# Mutating a minibinder against a Tomitella MarR family regulator

An arginine projects from a target helix into a cluster of acidic binder side chains. It is the landmark of this site on a MarR family transcriptional regulator from Tomitella, and the binder facing it is a helical minibinder of 83 residues.

Target sequence: MIEAEQAGVILGEMVEIGRAFRTAGRRSRERGLTGTKFSVLQQLRESDTRLTGLAERLELSAPVTSRAVQALECEKLAERNPDPDDARAVRISITEAGLAYLTARERAAVTAFTEHLGEWSPDEAARTIETLRTLRGKLTRAFDDLDTAALRAGDRAGARG

Starting design: SELMREFGLALDEAKEVAREMRKKGMDNREEFKEFIEKAFEFLIAFAKAKRTGSSRDTFRALKIMLELDKMIDILEDELYLAN

The predicted pose of the binder on its target:
């Protein structure tokens, strides 16, 4: 069985990895690409959508989503078009410039990371991927269990009330 | 512990973002109000985790911290866009 101290170290390392990504995001913001704008571009690469659908999928408020889209439009990375199924509605789509920007950023990140992993074997990479997938699954379940326990406690309190 | 130190750093970051939002007059936005509520939720969960030392309380504080971190990133983006 894993010791509590070892579990604490694993959680600590995961939090520190998350902080590293957040630091990288701040550096990207200084170069004009906020995390919100990046998320919007990624979603629009998958499909055109209305602002409300975009906000829902990204779990953002409508004002936050609208400001991100407006910034992307000003930079010509996204555009608004009339919805072909409803002339009163507007759909948001990624432009060629937006797709090129997103693709270049993603390629640069993968290239840089690959260079830092230069001595890793394919087997080391495969084991690492499997371990990360396992940890993600366990964290997701643990967080879901917290929500389920809170809901059940609320149900018992309500039933007695 | 290292996780408790990370919790302290997250709270410090939330305080700084709150200060910056107020300084720019952005403290009446809905996303700011939600962030403040989450920050208080985190403060309470952090204090409980520190008091009890239990794995459940620590893991709950971690979950809330991750939620707060997302809100902080959104507010920092909003601060950037406001420039």

That arginine is the target's Arg22, part of a basic stripe with Arg19, Arg26 and Arg29. The target also offers a hydrophobic patch around Leu11 and Phe143, a loop entering a helix at Gly35 and Thr36, and a mixed surface formed by Leu60, Val64 and Arg67.

Every structure and every effect on binding described here is computed, not measured. Each new design is compared with the working design, meaning the best one so far.

## L9I

Changing the binder's Leu9 to isoleucine leaves predicted affinity about the same. Either side chain, extending from helix 1, rests against the target's Arg19, so this contact seems indifferent to where the chain branches. Leu9 stays.

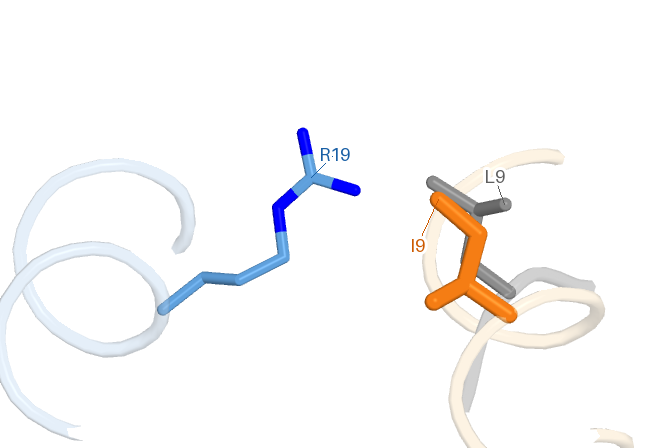
L9I beside target Arg19, with the old side chain in gray, the new one in orange and the target in blue. In every panel, a dashed line is a polar contact in that particular model; the text goes by what most predictions agree on, which may be fewer bonds.

## R29Y

Tyrosine in place of the binder's Arg29 is strongly disfavored by the calculation. The original loop residue lies near the target's Arg67, so removing its positive charge might have relieved a repulsion. However, the mutant cannot be placed reliably on the target, which leaves no new contacts to explain the result. The arginine is retained.

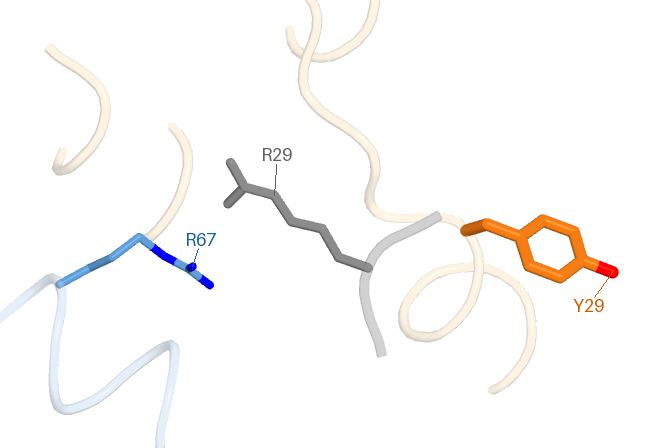
R29Y near target Arg67, with the variant superimposed on the earlier design's pose.

## I74L

With leucine replacing Ile74 in helix 3, the binder is predicted to bind much more weakly. Isoleucine sits against the target's Leu60 and Val64, whereas leucine leaves Leu60 and meets Val64, Arg67 and Ala68. Salt bridges from binder Asp73 to target Arg22 and from binder Glu76 to target Arg29 also disappear. The change in shape may shift the helix enough to disturb these charge pairs, and the mutation is dropped.

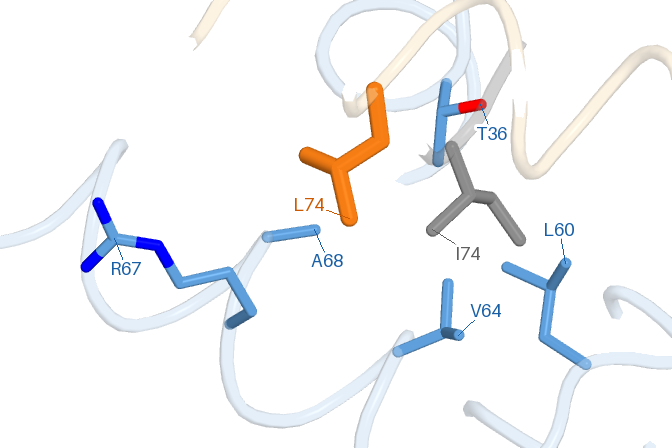
I74L among target Thr36, Leu60, Val64, Arg67 and Ala68.

## R56S

The predicted effect of serine at binder position 56 is neutral. Arg56, in helix 3, only grazes the target's Leu146 and Ala149, and serine finds no lasting partner. A few contacts elsewhere go without evident cost, including the salt bridge between binder Glu76 and target Arg26. The working design is unchanged.

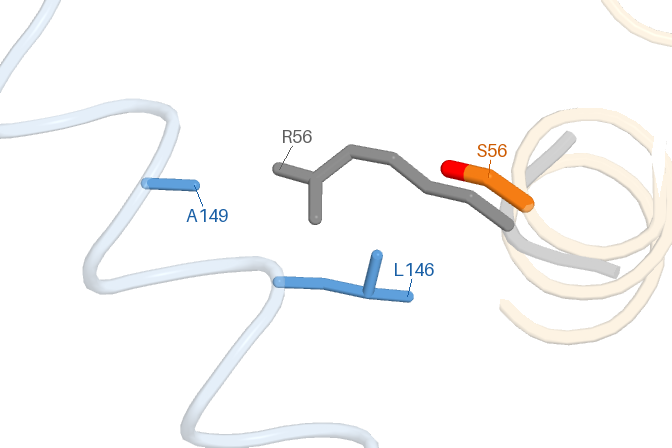
R56S next to target Leu146 and Ala149.

## I72W

Tryptophan at binder position 72 makes the design less likely to bind, by the model. Ile72 in helix 3 hardly reaches the target's Arg22, while the large indole lies against both Arg22 and Arg26. Meanwhile, binder Glu13 loses its salt bridge to target Arg26, as does binder Glu76 to target Arg29. The added packing probably fails to repay the lost charge pairing, so Ile72 stays.

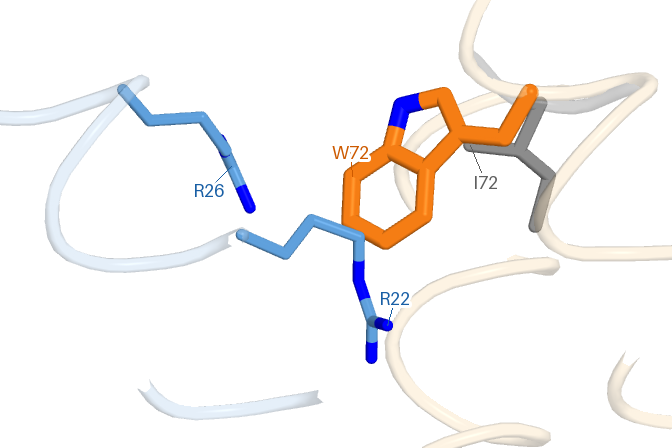
I72W with target Arg22 and Arg26.

## I74V

Valine at binder position 74 is neither favored nor disfavored by the calculation. Like isoleucine, it contacts the target's Leu60 and Val64. Both side chains branch at the beta carbon and leucine does not, which suggests that shape matters more here than the presence of one extra carbon. The working design keeps Ile74.

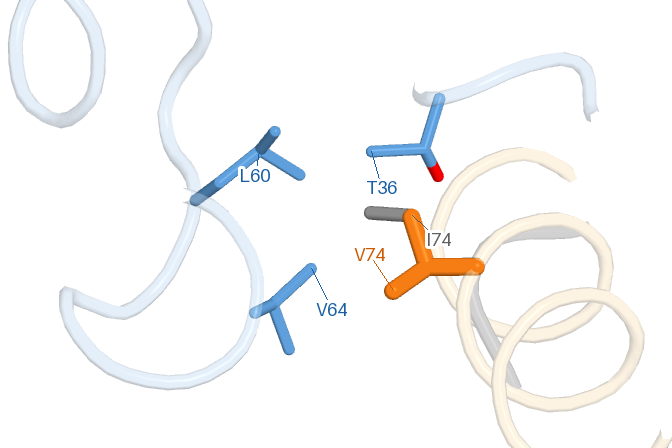
I74V with target Thr36, Leu60 and Val64.

## D73G

Predicted affinity is lower when the binder's Asp73 becomes glycine. The aspartate lies against target Arg22 and forms a salt bridge with it, while glycine offers only a backbone hydrogen bond to target Arg29. Binder Glu13 also loses its pairing with target Arg26. The missing charge is a likely cause, and glycine's flexibility may loosen helix 3 as well. The mutation is discarded.

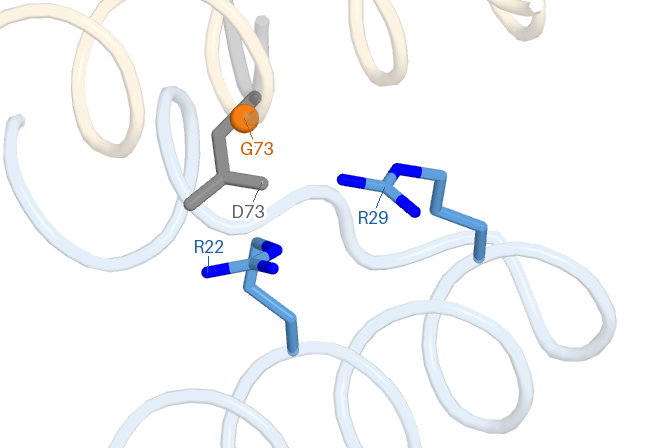
D73G beside target Arg22 and Arg29.

## F59L

Replacing Phe59 in helix 3 with leucine gives a binder predicted to bind more tightly. The phenyl ring presses against the target's Leu11, Leu139, Ala142, Phe143 and Leu146, which leucine only brushes. Elsewhere, binder Leu3 gains contact with target Val15. A smaller side chain may let the helices settle more comfortably, though the contacts alone do not explain the gain. F59L enters the working design.

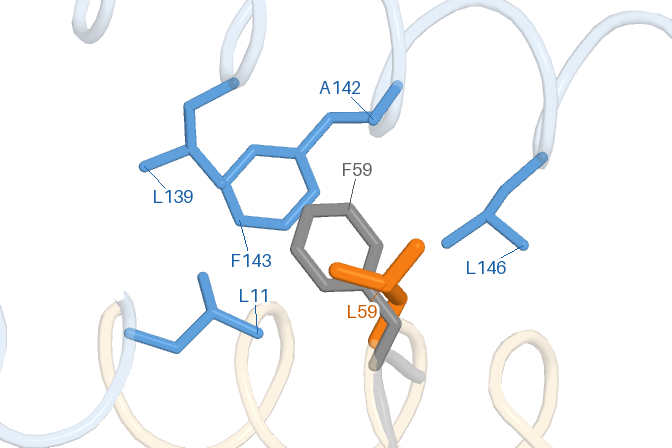
F59L facing target Leu11, Leu139, Ala142, Phe143 and Leu146.

## D77L

For leucine in place of the binder's Asp77, the predicted effect is strongly negative. This helix 3 aspartate pairs with target Arg29, touches Thr34, and hydrogen bonds to the backbone of Gly35 and Thr36 and to the Thr36 side chain. A carboxylate suits the start of a helix, where backbone NH groups need acceptors. Leucine instead contacts target Leu33 and Val64, apparently a poor exchange for that polar network. Asp77 remains.

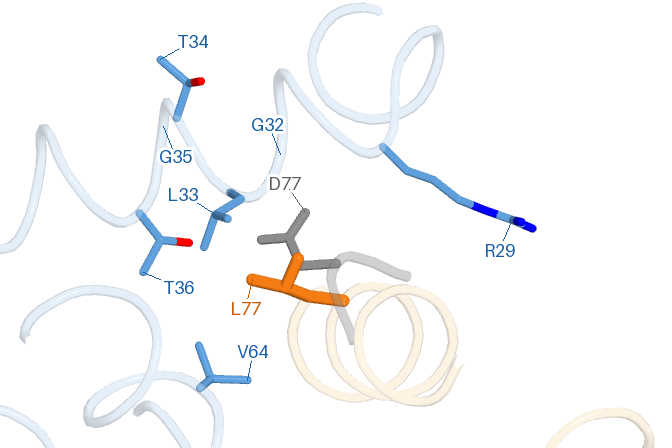
D77L among target Arg29, Leu33, Thr34, Gly35, Thr36 and Val64.

## E6N

The calculation favors asparagine over the binder's Glu6. The glutamate in helix 1 forms a salt bridge with target Arg19 but also sits near the negatively charged target Glu16. Asparagine hydrogen bonds to both and preserves the contact with target Val15, so it plausibly removes a repulsion while keeping a polar link. Binder Leu59 also settles against target Ala142 and Phe143. The working design now carries F59L/E6N.

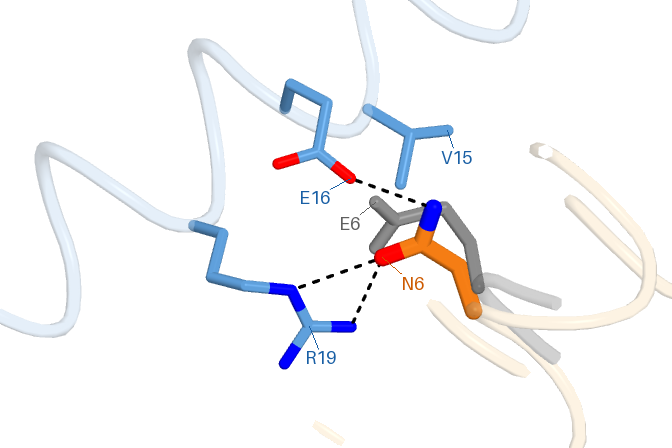
E6N with target Val15, Glu16 and Arg19.

## N28G

With glycine replacing Asn28, the binder is about as likely to bind, by the model. Neither residue in this loop holds a contact with the target. Binder Leu59 loses its packing against target Ala142, Phe143 and Leu146, hinting that close contact there is not essential. The mutation is not carried forward.

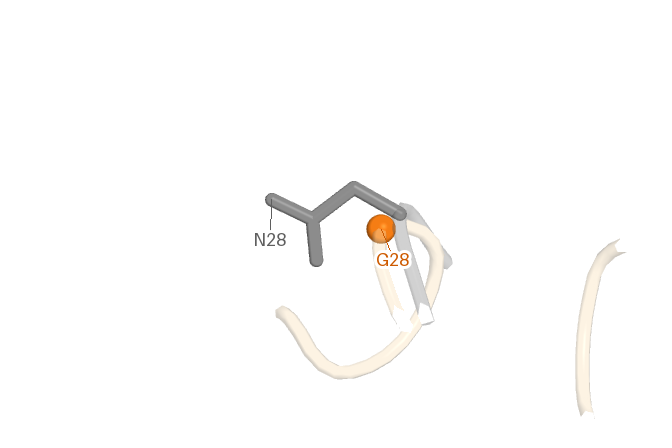
N28G, with no target residue near enough to be drawn.

## D77S

Serine at binder position 77 sends predicted affinity far lower. It is polar, but also short and uncharged, and it only skims the target's Arg29, Thr34, Gly35 and Thr36, all of which aspartate engages. Taken with D77L, this suggests that the site needs the reach and charge of a carboxylate. Asp77 is kept.

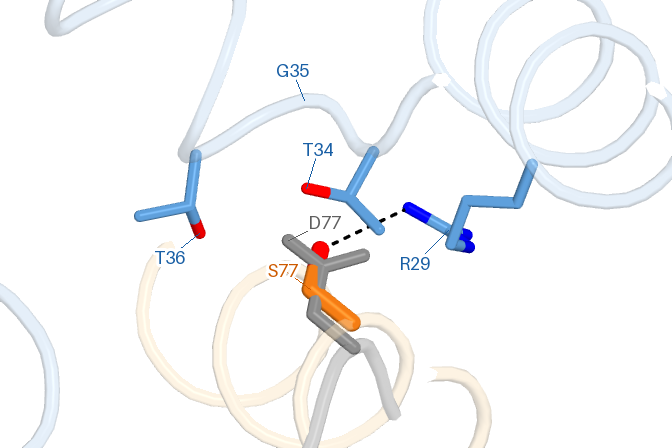
D77S near target Arg29, Thr34, Gly35 and Thr36.

## L62A

Trimming the binder's Leu62 to alanine has essentially no predicted effect. Leucine in helix 3 reaches the target's Leu11 and Phe143, and alanine reaches only Leu11. The lost contact may be dispensable because binder Lys63 and Leu66 also cover target Phe143. The working design retains Leu62.

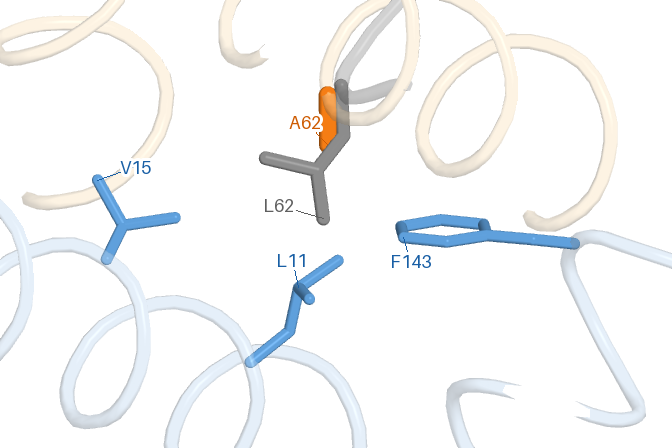
L62A with target Leu11, Val15 and Phe143.

## E78D

The design is predicted to bind far more weakly when binder Glu78 is shortened to aspartate. Both acids form a salt bridge with target Arg67, but aspartate lies against that arginine instead of target Val64. Elsewhere, binder Glu31 loses its salt bridge to target Arg67, binder Ile74 leaves target Leu60, and binder Asp77 loses its hydrogen bond to target Gly35. The shorter side chain may pull helix 3 out of position as it reaches for its partner. Glu78 stays.

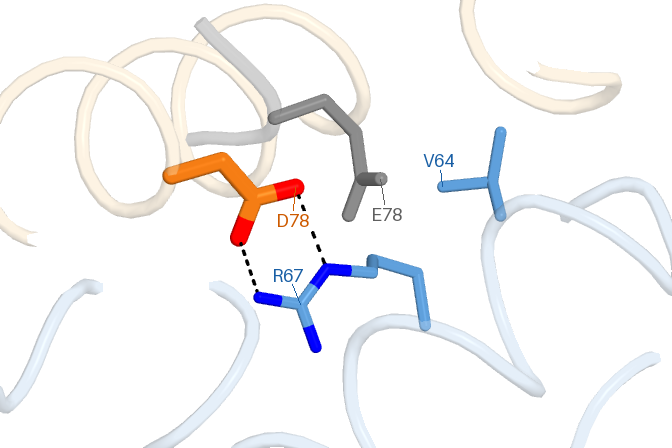
E78D beside target Val64 and Arg67.

## L9N

Asparagine at binder position 9 leaves predicted affinity roughly level. It scarcely meets target Arg19, against which leucine rests, and binder Leu3 loses contact with target Leu11. Together with L9I, this points to a tolerant position. The mutation is not adopted.

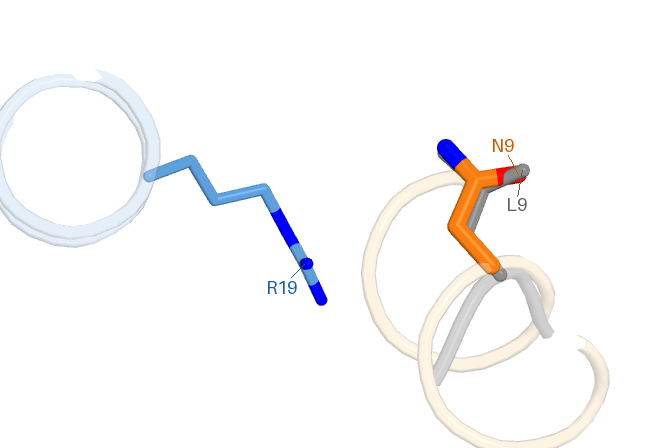
L9N next to target Arg19.

## The final design: F59L/E6N

The best design overall carries F59L/E6N and is predicted to bind much more tightly than the starting design. Its interface is modelled with confidence.

Final sequence: SELMRNFGLALDEAKEVAREMRKKGMDNREEFKEFIEKAFEFLIAFAKAKRTGSSRDTLRALKIMLELDKMIDILEDELYLAN

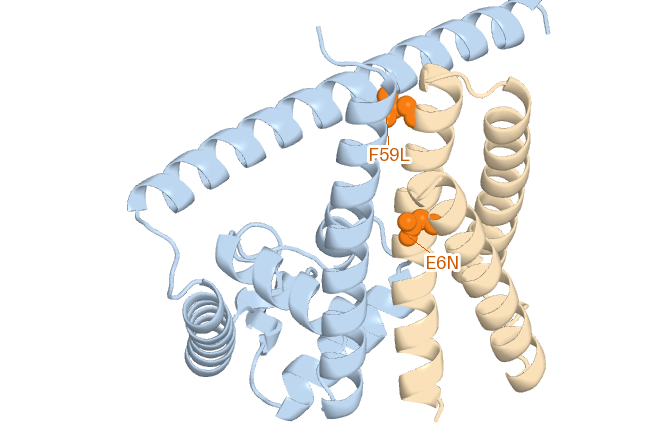
The final complex, with the target in pale blue, the binder in pale orange and the side chains changed by F59L/E6N as orange spheres.

## What this target wants from a binder

The predictions favor a precisely fitted, acidic end to helix 3. Binder Asp77 appears central, pairing with target Arg29 while accepting hydrogen bonds from target Gly35 and Thr36. Binder position 78 favors the full length of glutamate toward target Val64 and Arg67, and position 73 an acid facing target Arg22. At binder position 74, a beta-branched side chain, isoleucine or valine, suits target Leu60 and Val64. The binder's Glu13, Asp69, Glu76 and Tyr80 also engage the arginine stripe in the model, although none was mutated.

Toward the other end of the interface, the calculation prefers leucine to phenylalanine at binder position 59, facing the hydrophobic patch. At binder position 6, it prefers a neutral hydrogen-bonding side chain between the opposite charges of target Glu16 and Arg19. Binder positions 9, 28, 56 and 62 tolerate the substitutions tried.

The predictions argue against removing the acids at binder positions 73 and 77, shortening the one at 78, or placing leucine at 74, tryptophan at 72 or tyrosine at 29. Even a conservative mutation deserves caution near the end of helix 3, where the modelled fit appears to depend on length and branching as well as charge.